User: The target is C-type lectin domain family 4 member E-like, from Haliotis.

Target sequence: MRLENALTKCTGHDAPPTTTTTLAPTTTAALTTTKKPACPVGYKWFQDHCYLFATTKANWLTARENCLTLNADLVSINTWDEDDFLLNEIEQHYTTRRRDSYYIGMVYDEGEYFWMDDTVVDYRNWGQREPNCMDMECKAYISEYLGFKWADARATYDRFYICERDMYKRHVD

Starting binder: MEMSLKDMWELGEHLVDEAYDIDIPKSDELLRLLAEFHEAADKSEEEARRIFREMQRIAKEIQ

Predicted structure:
Amino acid sequence: MRLENALTKCTGHDAPPTTTTTLAPTTTAALTTTKKPACPVGYKWFQDHCYLFATTKANWLTARENCLTLNADLVSINTWDEDDFLLNEIEQHYTTRRRDSYYIGMVYDEGEYFWMDDTVVDYRNWGQREPNCMDMECKAYISEYLGFKWADARATYDRFYICERDMYKRHVD
Amino acid sequence: MEMSLKDMWELGEHLVDEAYDIDIPKSDELLRLLAEFHEAADKSEEEARRIFREMQRIAKEIQ
């Protein structure tokens, strides 16, 4: 007996391992809205969020302030699918400049990087030897020079940036 | 003034980007040197600094 039960378990391909679903079917909130809001002009839609790819450069702090003024924040990149979407949009948006970088919404604090929206840092796309900035002033960015992988640096150079806005997050009250 | 290797990388990216607006062949050369700098940074700080000095020399020739 190969105990192929055991061998099958070892070699058994399983569907995606995640079967944990949200506690409650939150579809009720979706049913209460009459229509999905469209992204504002100049934004791109992906998975219930709207993304703005800045056409001007700014340092990290100014880039974040610009996003906040637009009711957004610097982008959090939480999944491979989101990262792939961003990459494809970056490739479509550049014109004559093939060597662009884009600030993203990561901050360094006490030895670790955190997303500005407090989502878990699980997905990572750091370039080789990144992150390697050892200063509280360090901010993350997508670097074309690293094949659109992430780097960190002191945020004094002006770079493009990406704002992200959750279109289904309603302000209660 | 002593630049860290990280500071050199940041300036190197800027030099490549700025050159692209002015002199594409020199921008391409700077890009190749930036890649060599990145690889050398693991192995020899002295070699990385030498490569960066060459990048600065080329950037000064642009015009």

Reply: All structures and outcomes here are computed predictions, not measurements.

User: What does A41F do to the binder?

Reply: Predicted binding is essentially unchanged. The binder has no reliable placement with either residue at this helix 2 position, so the starting design remains the parent sequence.

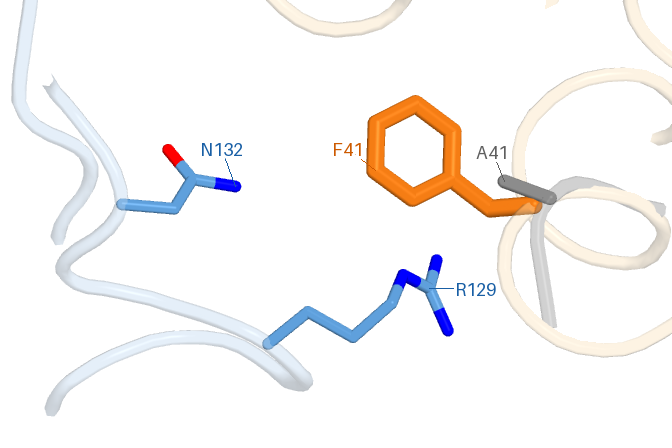
A41F near target Arg129 and Asn132, with the old binder laid onto the new pose (old side chain gray, new orange, target blue). Only one of the repeated predictions is pictured each time, with dashes for its possible hydrogen bonds; the text follows the consensus of the predictions, so the two can differ.

User: And Y20N?

Reply: It ranks about the same. Shrinking this helix 1 side chain leaves the placement uncertain, and it is not kept.

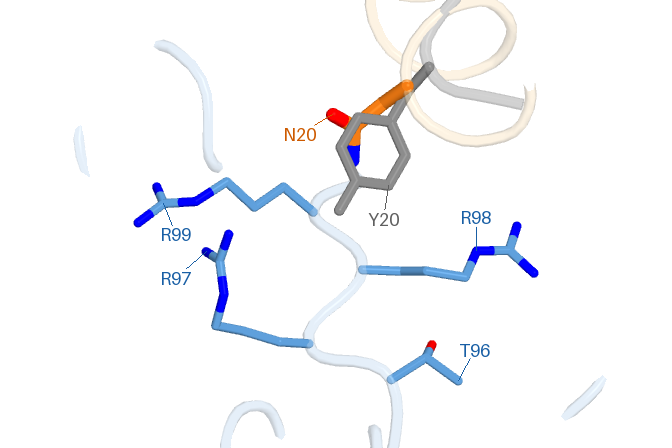
Y20N near target residues Thr96 to Arg99.

User: What about D17S?

Reply: Computed binding goes up, making this the parent sequence. The binder now settles into place, with Ser17 in helix 1 hydrogen bonding to target Lys57 and Asp100. Removing a negative charge near Asp100 may relieve repulsion.

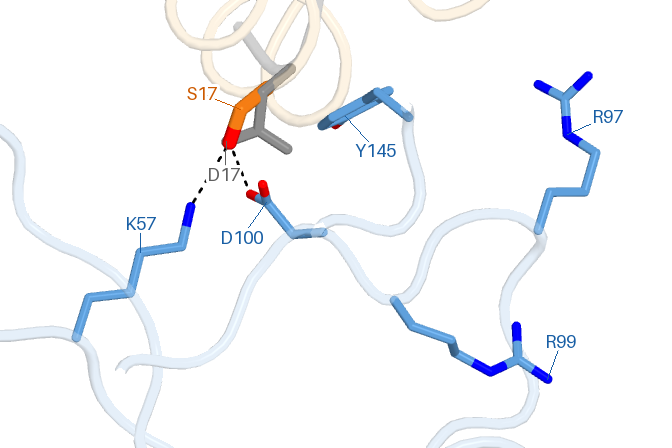
D17S with target Lys57, Asp100 and Tyr145.

User: How does H38N+A41F fare?

Reply: It is a better predicted binder, and both helix 2 substitutions are kept. His38 lay against target Gln128 and Leu146, with a backbone hydrogen bond to Arg129; Asn38 hydrogen bonds to Gln128 and Arg129. Phe41 rests against Arg129, which alanine only grazed. Either change could be responsible.

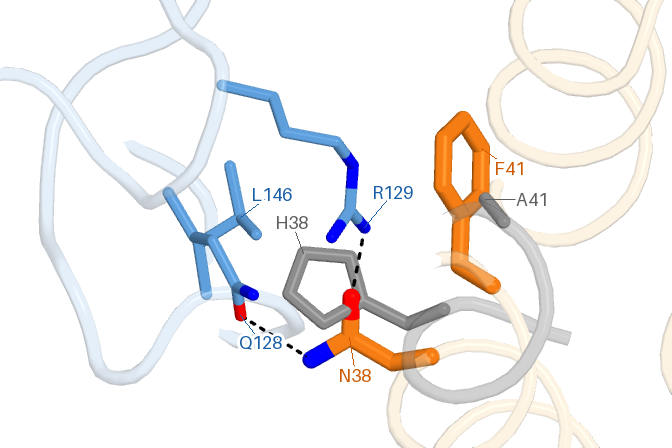
H38N+A41F with target Gln128, Arg129 and Leu146.

User: And D21Y?

Reply: This mutant ranks better and is carried forward. In helix 1, Asp21's salt bridge to target Arg98 gives way to tyrosine hydrogen bonds with Asp100 and the Arg98 backbone. Binder Ser17 switches to target Tyr145 and the Arg99 backbone, so the benefit may extend beyond one residue.

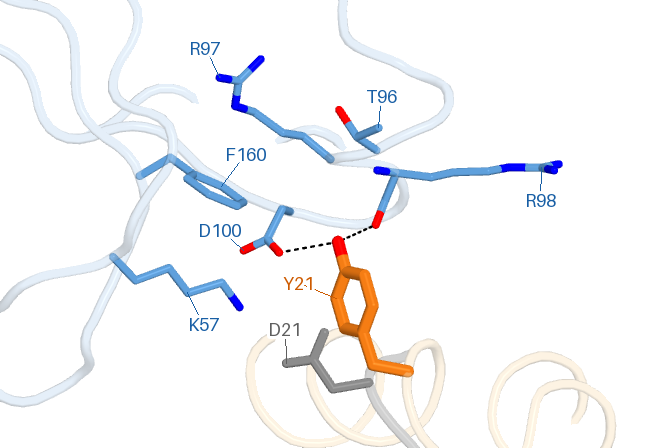
D21Y with target Arg98, Asp100 and Phe160.

User: What happens with S17I+N38Y?

Reply: It is predicted to bind much more weakly, and its placement becomes uncertain. Ser17 hydrogen bonded to target Arg99 and Tyr145, and Asn38 to Gln128 and Arg129. Larger residues may crowd these polar sites, though their effects cannot be separated.

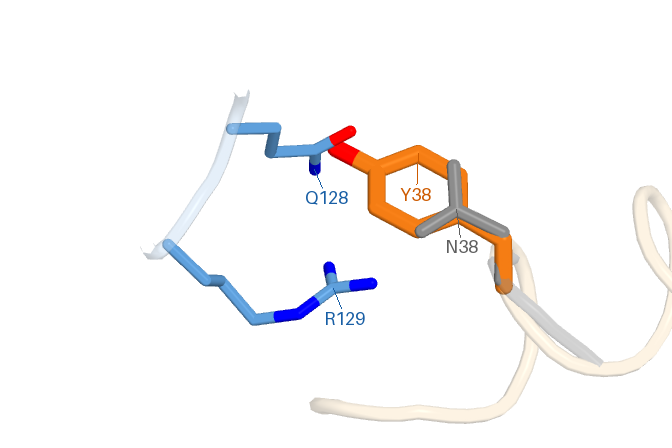
N38Y near target Gln128 and Arg129, with the mutant laid onto the earlier pose.

User: And E13K?

Reply: Computed binding falls sharply, and no dependable pose remains. Glu13 in helix 1 hydrogen bonded to target strand residues Tyr141 and Ser143 and lay against Tyr145. Lysine cannot accept hydrogen bonds from those hydroxyls, a likely reason.

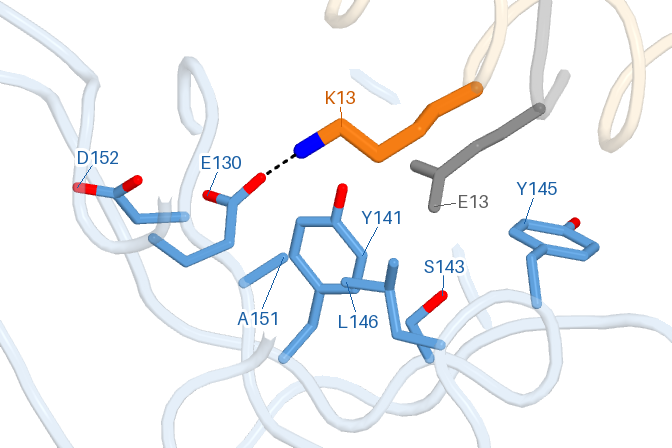
E13K with target Tyr141, Ser143 and Tyr145.

User: What about Y21D+F41A?

Reply: The double reversion ranks far worse. Asp21 regains its salt bridge to target Arg98, but tyrosine's hydrogen bonds disappear, and Ala41 hardly reaches Arg129. This fits the earlier gain from Tyr21, without isolating Phe41.

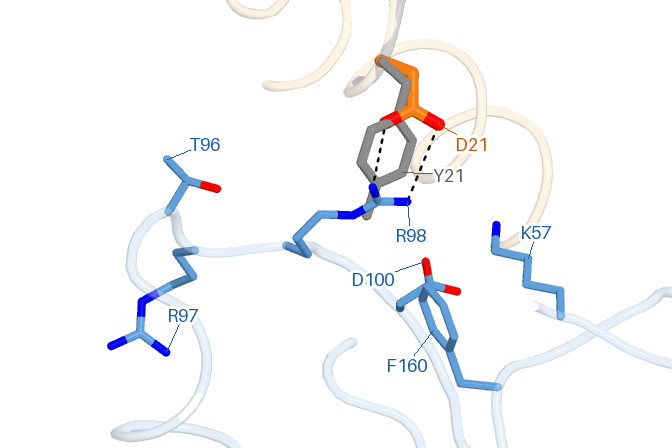
Y21D with target Arg98, Asp100 and Phe160.

User: And Y21R?

Reply: It is a much poorer predicted binder. Arg21 finds no lasting contact to replace tyrosine's bonds to target Arg98 and Asp100, and binder Tyr20 loses Arg98 too. A positive charge may be unwelcome beside this arginine-rich loop.

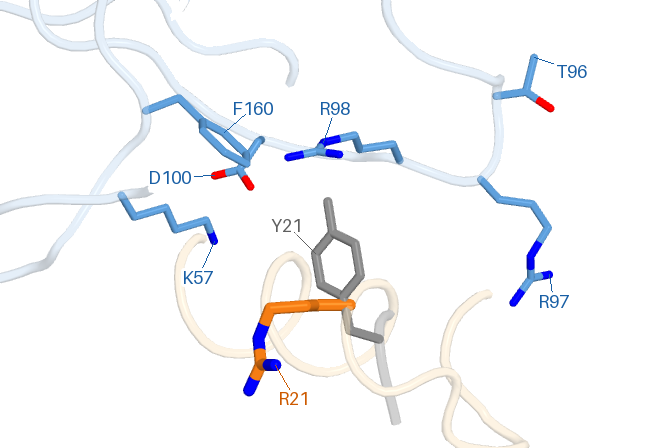
Y21R with target Arg97, Arg98 and Asp100.

User: How about K6S+S17R?

Reply: The pair is predicted to impair binding severely, leaving no clear placement. Lys6 in helix 1 contacted target Asn132 and Cys133 and formed a salt bridge with Asp152. Serine may be too short there, or arginine too bulky for Ser17's site beside target Tyr145.

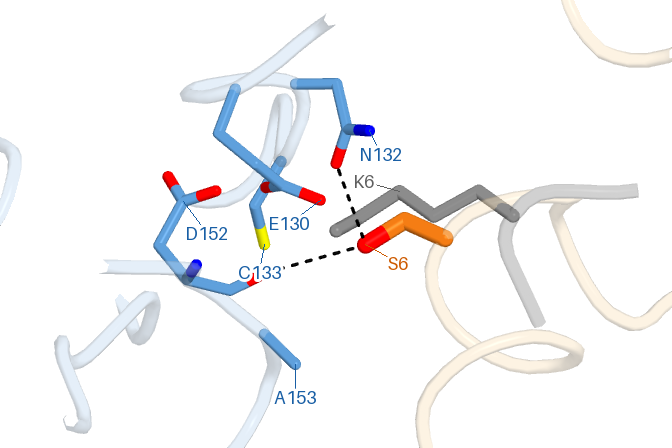
K6S with target Asn132, Cys133 and Asp152.

User: And E13L+L31W?

Reply: It ranks far worse, and the binder moves elsewhere. Glu13 and helix 2's Leu31 both touched target Tyr145; Leu13 and Trp31 instead sit around target Leu70. Losing Glu13's hydrogen bonds or adding tryptophan's bulk could dislodge the original pose.

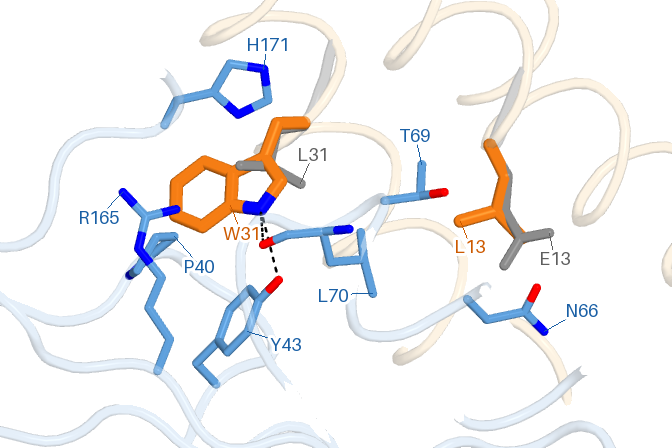
E13L+L31W near target Tyr43, Asn66 and Leu70, with the old binder laid onto the new pose.

User: What does S27A do?

Reply: Computed binding goes down. Ser27 in helix 2 hydrogen bonded to target Arg99, whereas alanine makes no persistent contact. Binder Asp28 also loses its Arg99 salt bridge, suggesting that the hydroxyl helps position that arginine in this parent sequence.

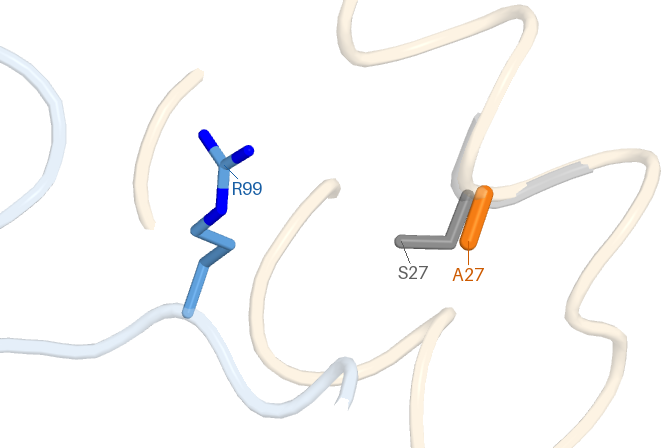
S27A with target Arg99.

User: And L31Q?

Reply: It is predicted to bind far more weakly. Like leucine, Gln31 lies against target Tyr145, and it adds a hydrogen bond to Arg99, but binder Ser17 loses its bonds to both. A nonpolar neighbor probably suits the Tyr145 ring better.

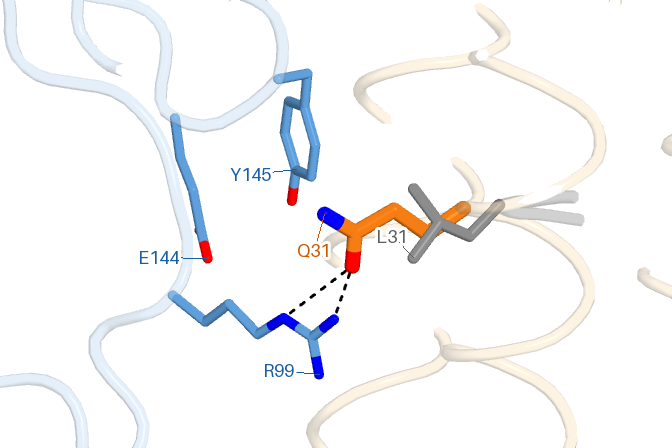
L31Q with target Arg99 and Tyr145.

User: What about K6H+L11R?

Reply: This mutant ranks better and becomes the parent sequence. His6 gives up lysine's salt bridge to target Asp152, retains Asn132 and reaches Arg129. Arg11, also in helix 1, only brushes target Tyr157, where leucine rested. Binder Glu10 gains contact with Tyr157 and a salt bridge to Arg159, which may help, but neither substitution is isolated.

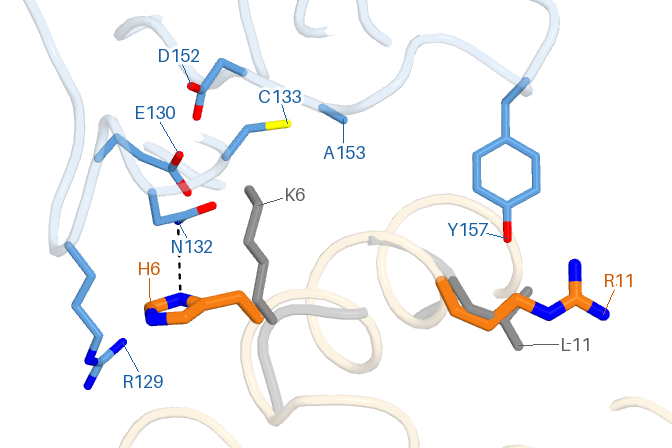
K6H+L11R with target Arg129, Asn132, Asp152 and Tyr157.

User: And R11L+F41A?

Reply: Computed binding drops steeply. Leu11 returns to target Tyr157, while Ala41 loses Arg129. The lost aromatic contact is a plausible cause, although Arg11 may matter in ways its contacts do not show.

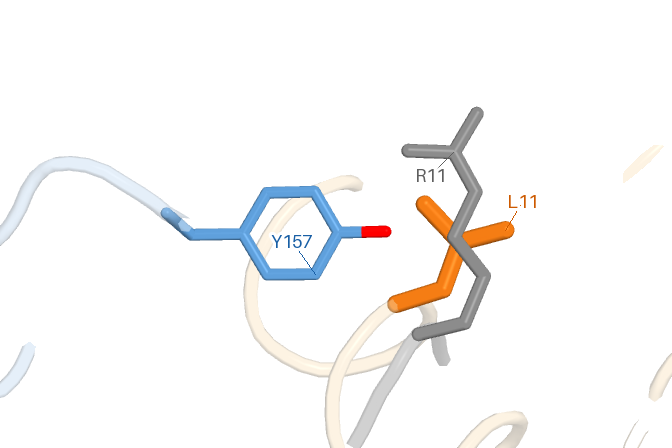
R11L with target Tyr157.

User: How does Y20F+L31A fare?

Reply: It ranks far worse, with no trustworthy pose. Tyr20 lay along target Arg98 and Arg99, and Leu31 against Tyr145. Losing either the hydroxyl or leucine's nonpolar bulk might be responsible.

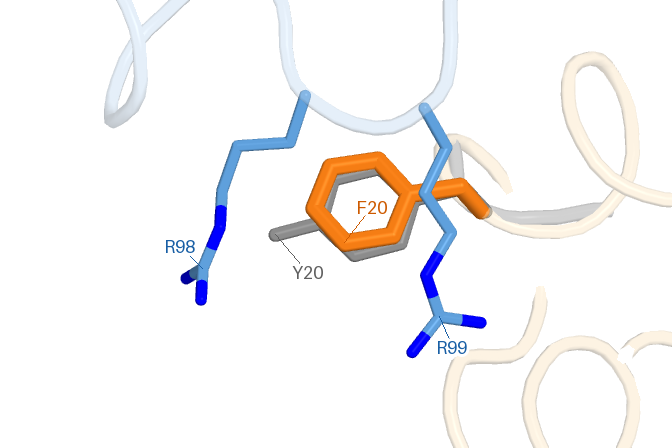
Y20F near target Arg98 and Arg99, with the mutant laid onto the earlier pose.

User: And E10K+Y20N?

Reply: Together they are predicted to improve binding, and both are kept. In helix 1, Glu10 paired with target Arg159; Lys10 instead forms salt bridges with Glu130 and Asp152 and hydrogen bonds to Asn132. Asn20 adds hydrogen bonds to target Arg98 and the Arg99 backbone, where tyrosine simply lay alongside. Y20N alone made no difference in the unsettled starting design, but its share here is unknown.

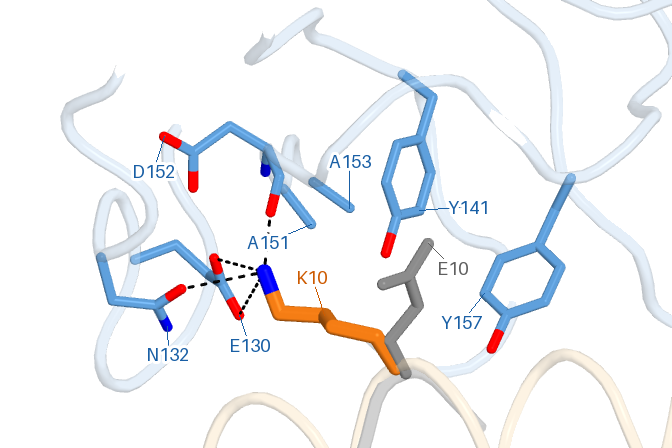
E10K with target Glu130, Asn132 and Asp152.

User: What about S27Y?

Reply: It is a poorer predicted binder. Ser27 by now only skims target Arg98, and tyrosine merely brushes Arg99, Glu144 and Tyr145. Its bulk may disturb binder neighbors, since Ser17 loses its hydrogen bonds to Tyr145 and Asn20 its bond to Arg98.

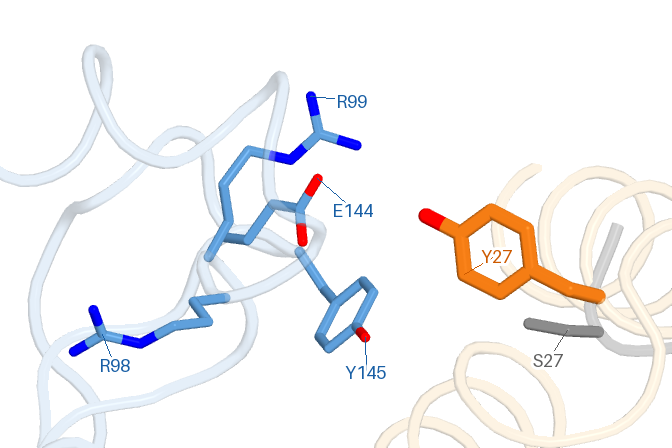
S27Y with target Arg98, Arg99, Glu144 and Tyr145.

User: And V16A+L31Y?

Reply: It ranks worse. Ala16 in helix 1 loses valine's contact with target Tyr145. Tyr31 keeps leucine's partners and adds a hydrogen bond to the Arg99 backbone, but binder Glu13 and Ser17 lose Tyr145 contacts. Either substitution could loosen the fit around that ring.

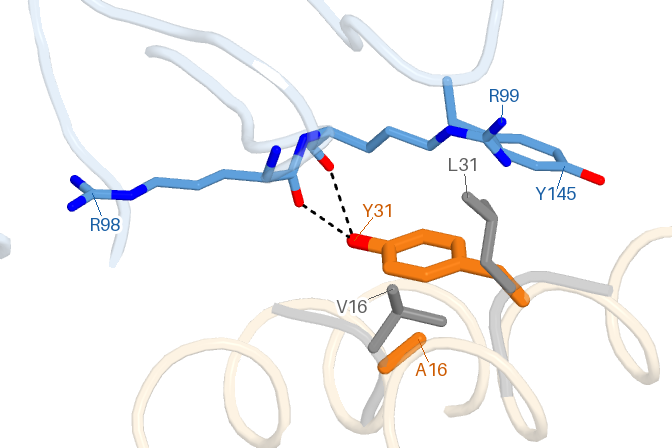
V16A+L31Y with target Arg98, Arg99 and Tyr145.

User: Which design is best overall, and what does this target want?

Reply: The best carries K6H+E10K+L11R+D17S+Y20N+D21Y+H38N+A41F. It ranks far above the start and has a confidently predicted interface.

Final sequence: MEMSLHDMWKRGEHLVSEANYIDIPKSDELLRLLAEFNEAFDKSEEEARRIFREMQRIAKEIQ

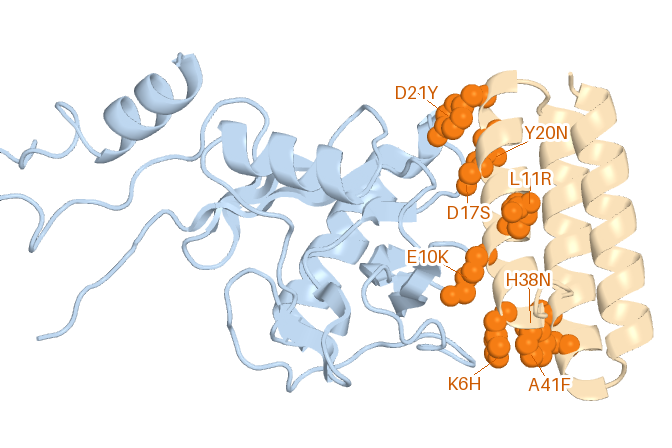
The final complex, with the target pale blue, the binder pale orange and side chains that differ from the start as orange spheres.

The predictions favor a close fit around target Tyr145, lined by binder Trp9, Val16, Leu31 and Leu34. Beside these, they favor a hydrogen bond acceptor, Glu13, facing target Tyr141 and Ser143, and a small, neutral, polar Ser17 near target Asp100. Binder position 21 does best with tyrosine, which reaches target Asp100 and Phe160.

Around this center, binder Lys10 complements the target's acidic Glu130 and Asp152. Binder Asn20, Ile24 and Asp28 engage target Arg98, while His6, Asn38, Phe41 and Asp42 surround target Arg129. Support for these individual residues is less direct, coming from paired substitutions or contacts alone.

The predictions disfavor lysine at binder position 13, aspartate or arginine at 21, alanine or tyrosine at 27, and glutamine at 31. Every mutant with a bulky residue at 17 or a replacement for Leu31 also ranks worse, though most carry a second change. An extra hydrogen bond is a poor trade when the contacts around target Tyr145 are lost with it.